A nanobody against L-dopachrome isomerase

The target was a eukaryotic L-dopachrome isomerase, and the binder was a nanobody, with residues numbered sequentially along each chain.

Target sequence: MPYVEIKTNVQVQDHKQFIKELSSYSADALNKPMTYICVSLQDNLTMLFNDTDDPAYIANVTSIGLDTETIKKLSKEFSEFLEKELKVPNDRGYIFFHDPGRANVAWKGNTFG

Starting nanobody: QVQLVESGGGLVQAGDSLRLSCAASGLTFDDYFMGWFRQAPGREREFVASIGPYGFTFYGTDSVKGRFAISRDNAKNTMYLQMNSLKPEDTAVYYCAARNRYTESEEYSYWGQGTQVTVSS

Predicted complex (target, then binder):
């Protein structure tokens, strides 16, 4: 069920290519089938980080079963992806990780809990 | 049609190294997460390591971390397990397994026949 959302003030040239790459990378990094991966991108946002509108991002990574060790690994992996694909230094974005719990995610009319 | 063939097992002494190989055929290798599992007599099969198409690795218990290294060569449709500093408790049949990244299941659907690794003291 992973959901990966990227918000940025950067203009992404090829949206479809970006979300396809994000989806494939996320599936591998999270060790999940592609069939469960949902990704979204909002680019060209009005955004300040450290009182400047230089390139920046917010990322939200939601997946059931995230623990502390996994999050440490994912923070590096997603930071590297975003720096490469957005050309944003890794000190100009936050990545938020959420484990919503099985009971709090619905798909096909049922929860996972 | 899908075949996973393990090789590289054998009898070694504690402290030795072995490199296992898994040759895959009948599948598009880049679409698969590849994994190693092992089963000692009288015990449940346990996860050892896995590697995704982008090369991200995952390891089972702390006892294998730092001693075992999984890798894959997509050009050769082959996955490897480098096992260093082997211990008698590593004695098991080692299985290669594959899971398609596009299915709904997180369970591995293809399995090799296994290769025996025996570590004597």

Every verdict on binding comes from scoring a predicted interface, so structures and outcomes alike were computed rather than measured.

In the first trial, the mutation Y102L in the nanobody's CDR3 lowered predicted affinity relative to the starting design. The tyrosine had rested against target M34, whereas the leucine variant could not be placed on the target with confidence. Methionine often pairs well with the face of an aromatic ring, and a smaller, branched side chain may have been a poor substitute. The tyrosine was kept.

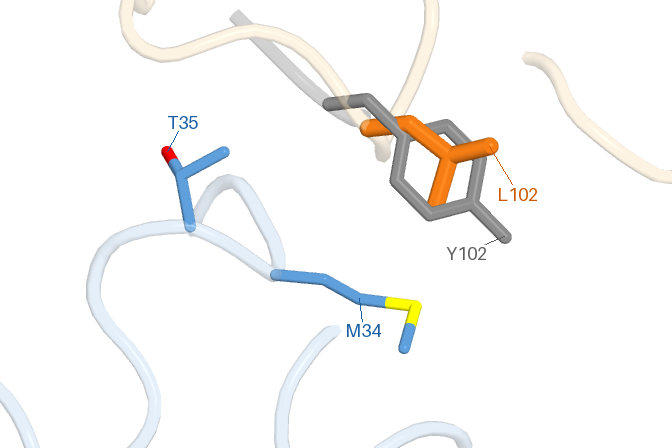
Y102L near target M34 and T35, with the old side chain in gray, the new one in orange and target residues in blue. Only one of the repeated predictions is pictured each time, with dashes for its possible hydrogen bonds; only those that persist from model to model count as bonds in the text.

E104S, also in CDR3, was expected to hurt binding and was set aside. E104 had formed a hydrogen bond to target Y36 through its backbone, and the serine variant had no reliable bound model. Serine offers the same backbone groups, so that contact did not explain the loss.

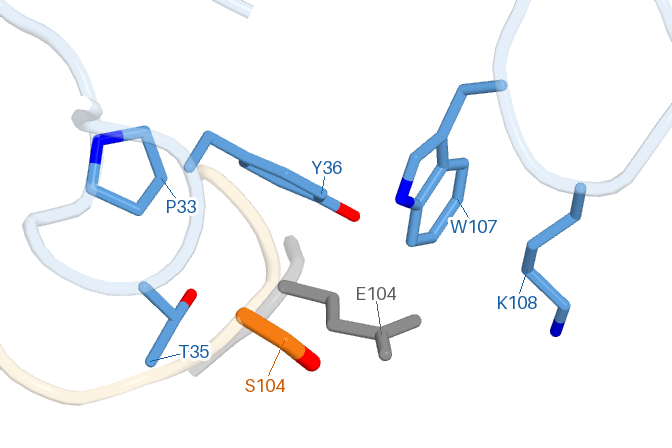
E104S with target P33, T35, Y36, W107 and K108.

The trial of F58S, in CDR2, gave a design that was inferior by the score. The phenylalanine had lain against N31 in a target loop, and with serine the binding geometry became uncertain. A flat ring can cover an asparagine side chain in a way that a short hydroxyl group cannot, so lost surface contact was a plausible cause. F58 stayed.

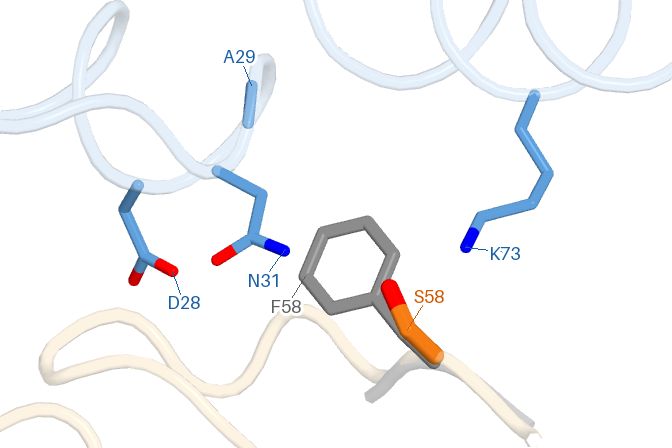
F58S with target D28, A29, N31 and K73.

With R101K in CDR3, predicted affinity was essentially unchanged. The arginine had packed against target M34, shared a backbone-to-backbone hydrogen bond with it, and reached the backbone of target S24 with another hydrogen bond. Lysine preserved both M34 contacts but lost the link to S24, which suggested that this link contributed little at that stage. With nothing gained, arginine was retained.

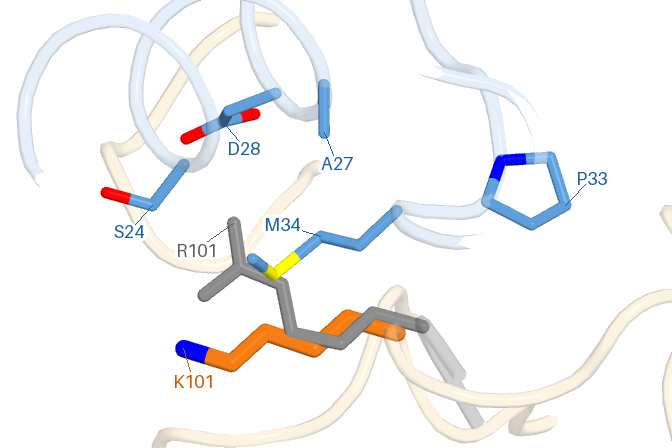
R101K with target S24, A27, D28, P33 and M34.

T57Y, in CDR2, was predicted to impair binding and was dropped. The backbone of T57 had been hydrogen-bonded to target K73, but no dependable complex emerged for the tyrosine variant. Threonine's branched side chain favors an extended backbone, and replacing it with a large ring may have disturbed that shape, although the contacts could not confirm this.

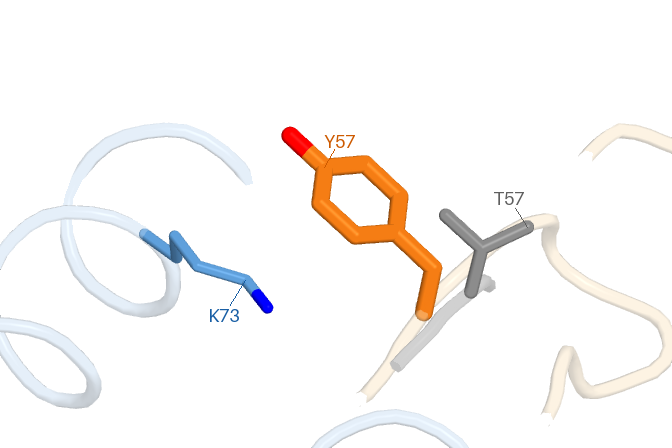
T57Y beside target K73.

Predicted affinity rose with F33S, in CDR1. The phenylalanine had pressed against target D28, while the serine made no lasting contact with the target. Elsewhere, the nanobody's R101 gained a hydrogen bond to target S24. A bulky nonpolar ring can be a poor neighbor for a carboxylate, and removing it may have relieved crowding and let CDR3 settle more favorably. The S33 variant became the best design so far and the basis for the next trial.

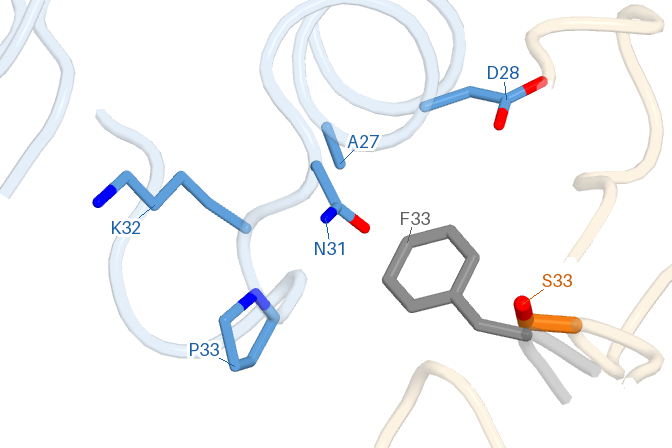
F33S with target A27, D28, N31, K32 and P33.

F56Y, in CDR2, made predicted affinity fall sharply. F56 had nestled among target Y25, D28, A29 and E77, all on helices, and the tyrosine variant yielded no trustworthy bound arrangement. The two side chains differ only by a hydroxyl group. The likely inference was that the site lacked room for it, or buried it without a suitable hydrogen-bonding partner. The mutation was discarded.

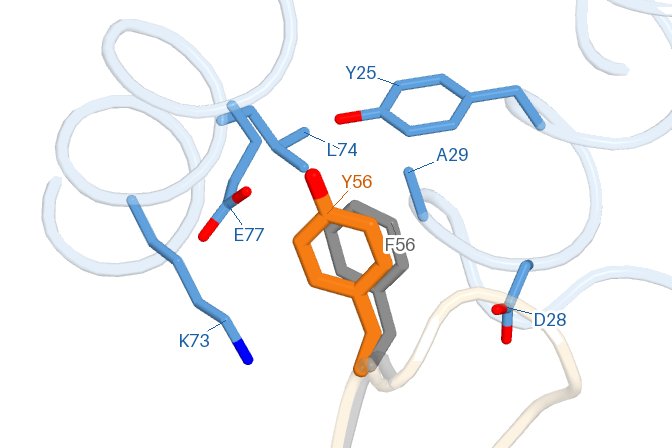
F56Y, laid onto the earlier design's pose, with target Y25, D28, A29, K73, L74 and E77.

At the same position, F56R was far inferior by the score and was also rejected. Arginine might seem a natural partner for target D28 and E77, but the phenylalanine's packing gave way to a complex that could not be modelled with confidence. Together with the tyrosine result, this suggested a site that preferred a nonpolar occupant despite its acidic neighbors. Burying a charge is costly unless its partners are precisely placed.

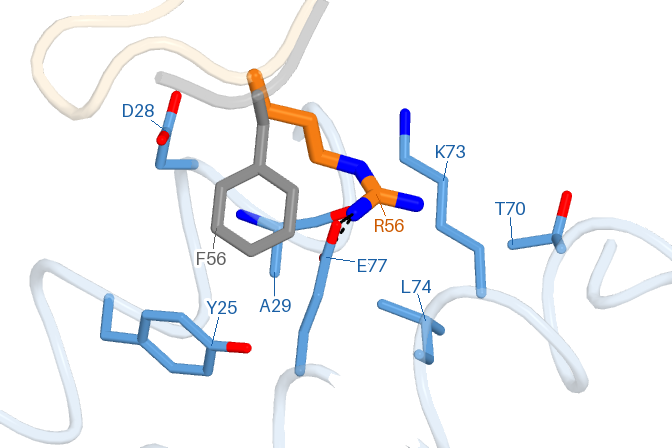
F56R with target Y25, D28, A29, T70, K73, L74 and E77.

Y54W, in CDR2, was predicted to improve binding. The tyrosine had packed against target S24, Y25 and D28, with a side-chain hydrogen bond to E21 and a backbone hydrogen bond to D28. Tryptophan kept the packing and the backbone bond, exchanged the bond to E21 for one to S24, and also reached target F81. Its larger ring system probably covered this helix face more fully while still offering a hydrogen-bond donor. The best design so far now carried F33S + Y54W.

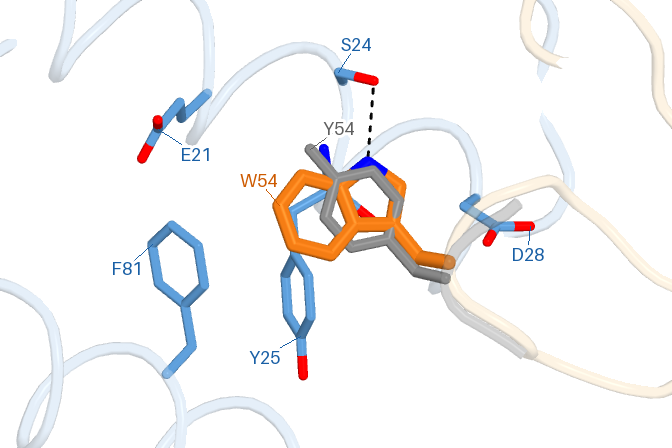
Y54W with target E21, S24, Y25, D28 and F81.

The neighboring mutation G55A left predicted affinity about where it was. Both glycine and alanine made a backbone hydrogen bond to target D28. The CDR2 turn apparently had room for a methyl group, but the addition brought no new contact, and glycine remained.

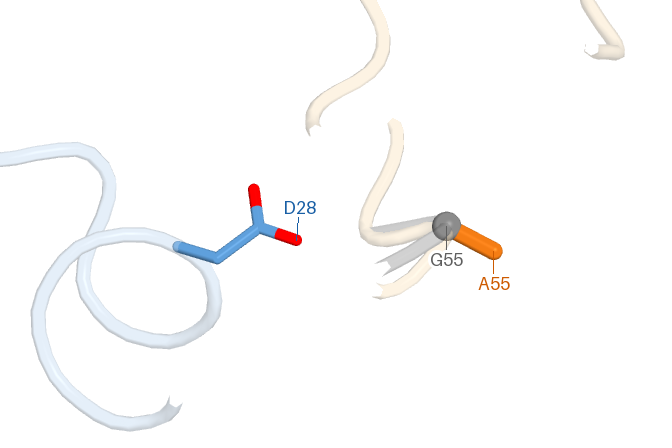
G55A beside target D28.

In the trial of F56M, predicted affinity was higher. Methionine touched the same target residues as phenylalanine had, namely Y25, D28, A29 and E77. The backbone hydrogen bond from the nanobody's T57 to target K73, seen in the starting model but since lapsed, also returned. Unlike tyrosine and arginine, methionine has no strongly polar tip, and its flexible chain may have fitted the site with less strain than a rigid ring. It was carried forward, making F33S + Y54W + F56M the best design so far.

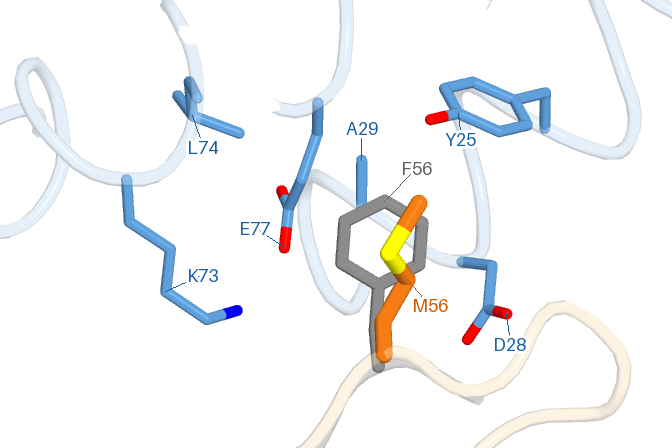
F56M with target Y25, D28, A29, K73, L74 and E77.

P53Y, in CDR2, was expected to hurt binding severely. The proline had only grazed target D28, whereas tyrosine packed against S24 and D28 and formed a backbone hydrogen bond to D28. The nanobody's M56 gained a backbone bond to D28 too, but R101 lost its bond to the backbone of target S24. That loss alone was an unlikely explanation, since R101K had tolerated it earlier. The ring may have crowded the interface, or the loop may have depended on proline's rigidity. Despite the added contacts, the mutation was not adopted.

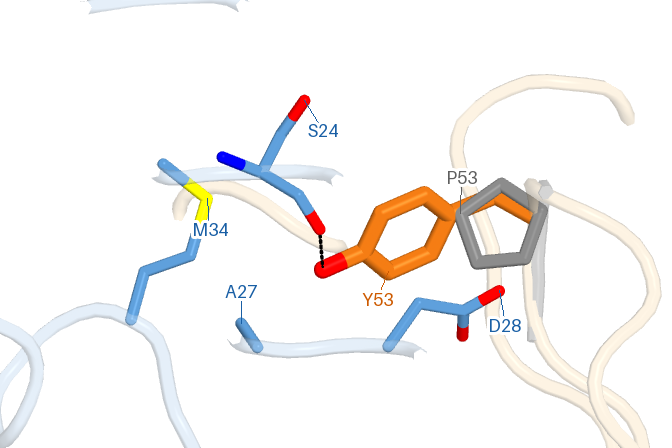
P53Y with target S24, A27, D28 and M34.

D31N, in the nanobody's CDR1, was neutral by the score. Neither aspartate nor asparagine held a persistent contact with the target, so removing the negative charge presumably had little to act on. The aspartate was left in place.

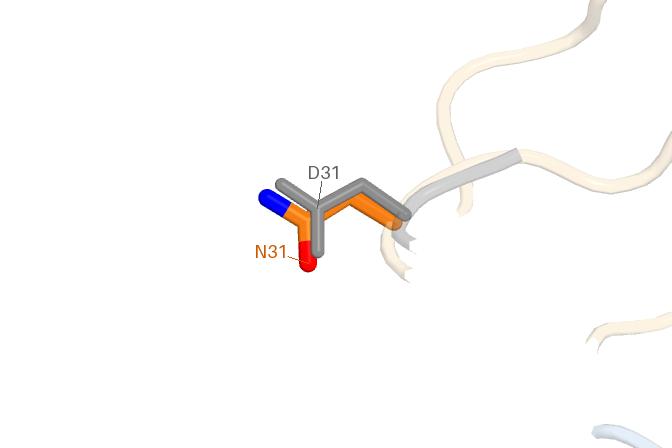
D31N, with no target residue close enough to be drawn.

Predicted affinity fell with G55P. Glycine's backbone hydrogen bond to target D28 disappeared, and the proline merely brushed that residue. The nanobody's M56 picked up a backbone bond to D28, and W54 regained a contact with target F81 that had come and gone, but these did not compensate. Proline lacks the backbone NH that glycine and alanine share and also restricts the shape of a turn, either of which could explain why it fared worse than both. G55 was kept.

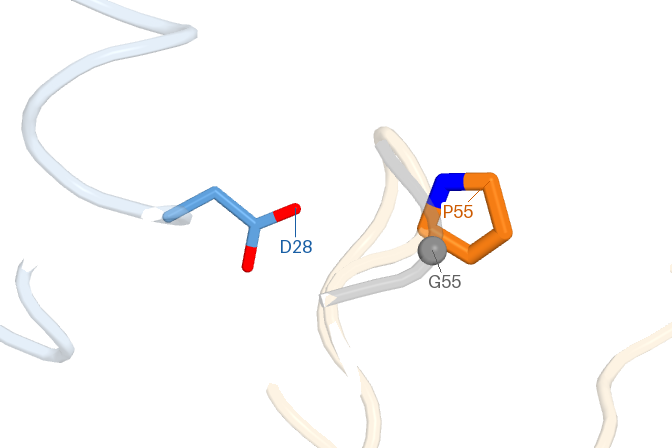
G55P beside target D28.

E106D, in CDR3, made no appreciable difference to predicted affinity and was not taken up. The glutamate had leaned on target P33, and the shorter aspartate scarcely reached it. Since the charge was preserved and the weakened contact cost little, the exact reach of this side chain appeared unimportant.

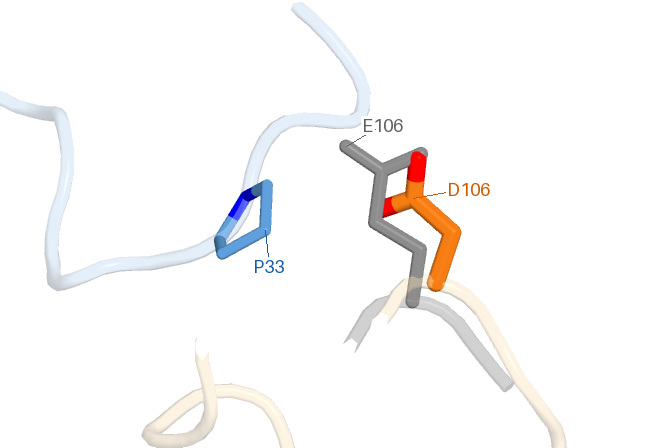
E106D beside target P33.

F58R was predicted to impair binding. Like phenylalanine, arginine packed against target N31, and it added a hydrogen bond to the backbone of target D28. It also brought a positive charge close to target K73, and that repulsion may have outweighed the new bond. Serine had fared poorly here as well, so the position seemed to favor a broad, uncharged side chain. The phenylalanine was retained.

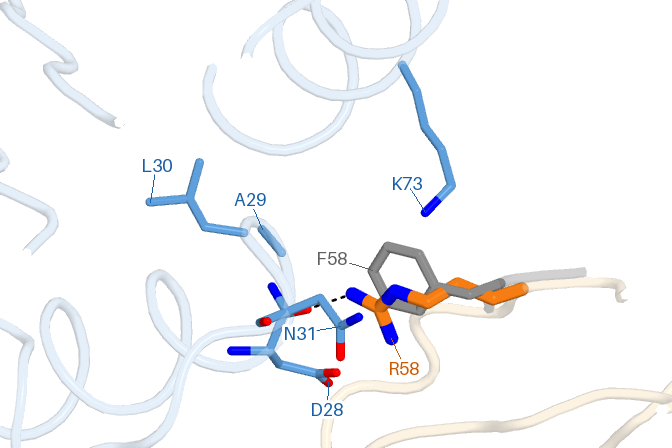
F58R with target D28, A29, L30, N31 and K73.

The best design overall carried F33S + Y54W + F56M. Its predicted affinity was far higher than that of the starting nanobody, and its interface was modelled with confidence.

Final nanobody: QVQLVESGGGLVQAGDSLRLSCAASGLTFDDYSMGWFRQAPGREREFVASIGPWGMTFYGTDSVKGRFAISRDNAKNTMYLQMNSLKPEDTAVYYCAARNRYTESEEYSYWGQGTQVTVSS

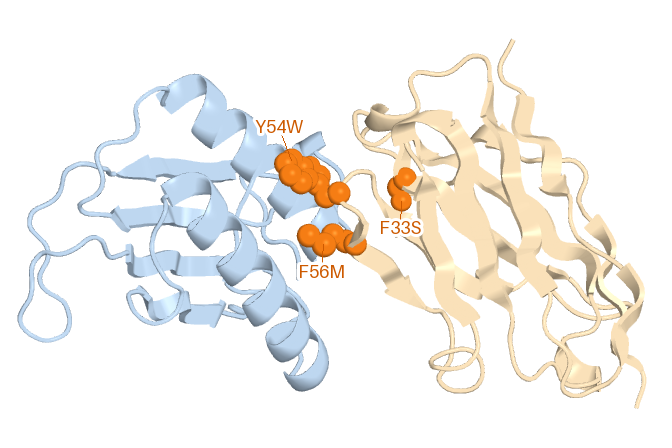
The whole final complex, with the target in pale blue, the nanobody in pale orange and the side chains that differ from the start as orange spheres.

Taken together, the predictions favored a binder whose CDR2 fitted closely against the target helix bearing S24, Y25, D28 and A29. They preferred a large aromatic able to donate a hydrogen bond at nanobody position 54, and a flexible, nonpolar side chain at 56, reaching toward target E77. Around these, they favored proline at 53, glycine or alanine at 55 for the backbone bond to target D28, threonine at 57 with its backbone bonded to target K73, and phenylalanine at 58 against target N31. In CDR1, a small residue served better than a ring at 33.

CDR3 supplied a second contact patch at target M34, where the predictions favored an aromatic at nanobody position 102 and accepted either arginine or lysine at 101. Glutamate was preferred to serine at 104, for reasons the contacts left unclear, while conservative changes at 31 and 106 mattered little. The final model also held a salt bridge between framework K65 and target E69, which no trial tested.

The changes to avoid, by these predictions, were a polar or charged tip at nanobody position 56, tyrosine at 53 or 57, proline at 55, and a very small or positively charged residue at 58. Fit and chemical compatibility appeared to matter more than added contacts.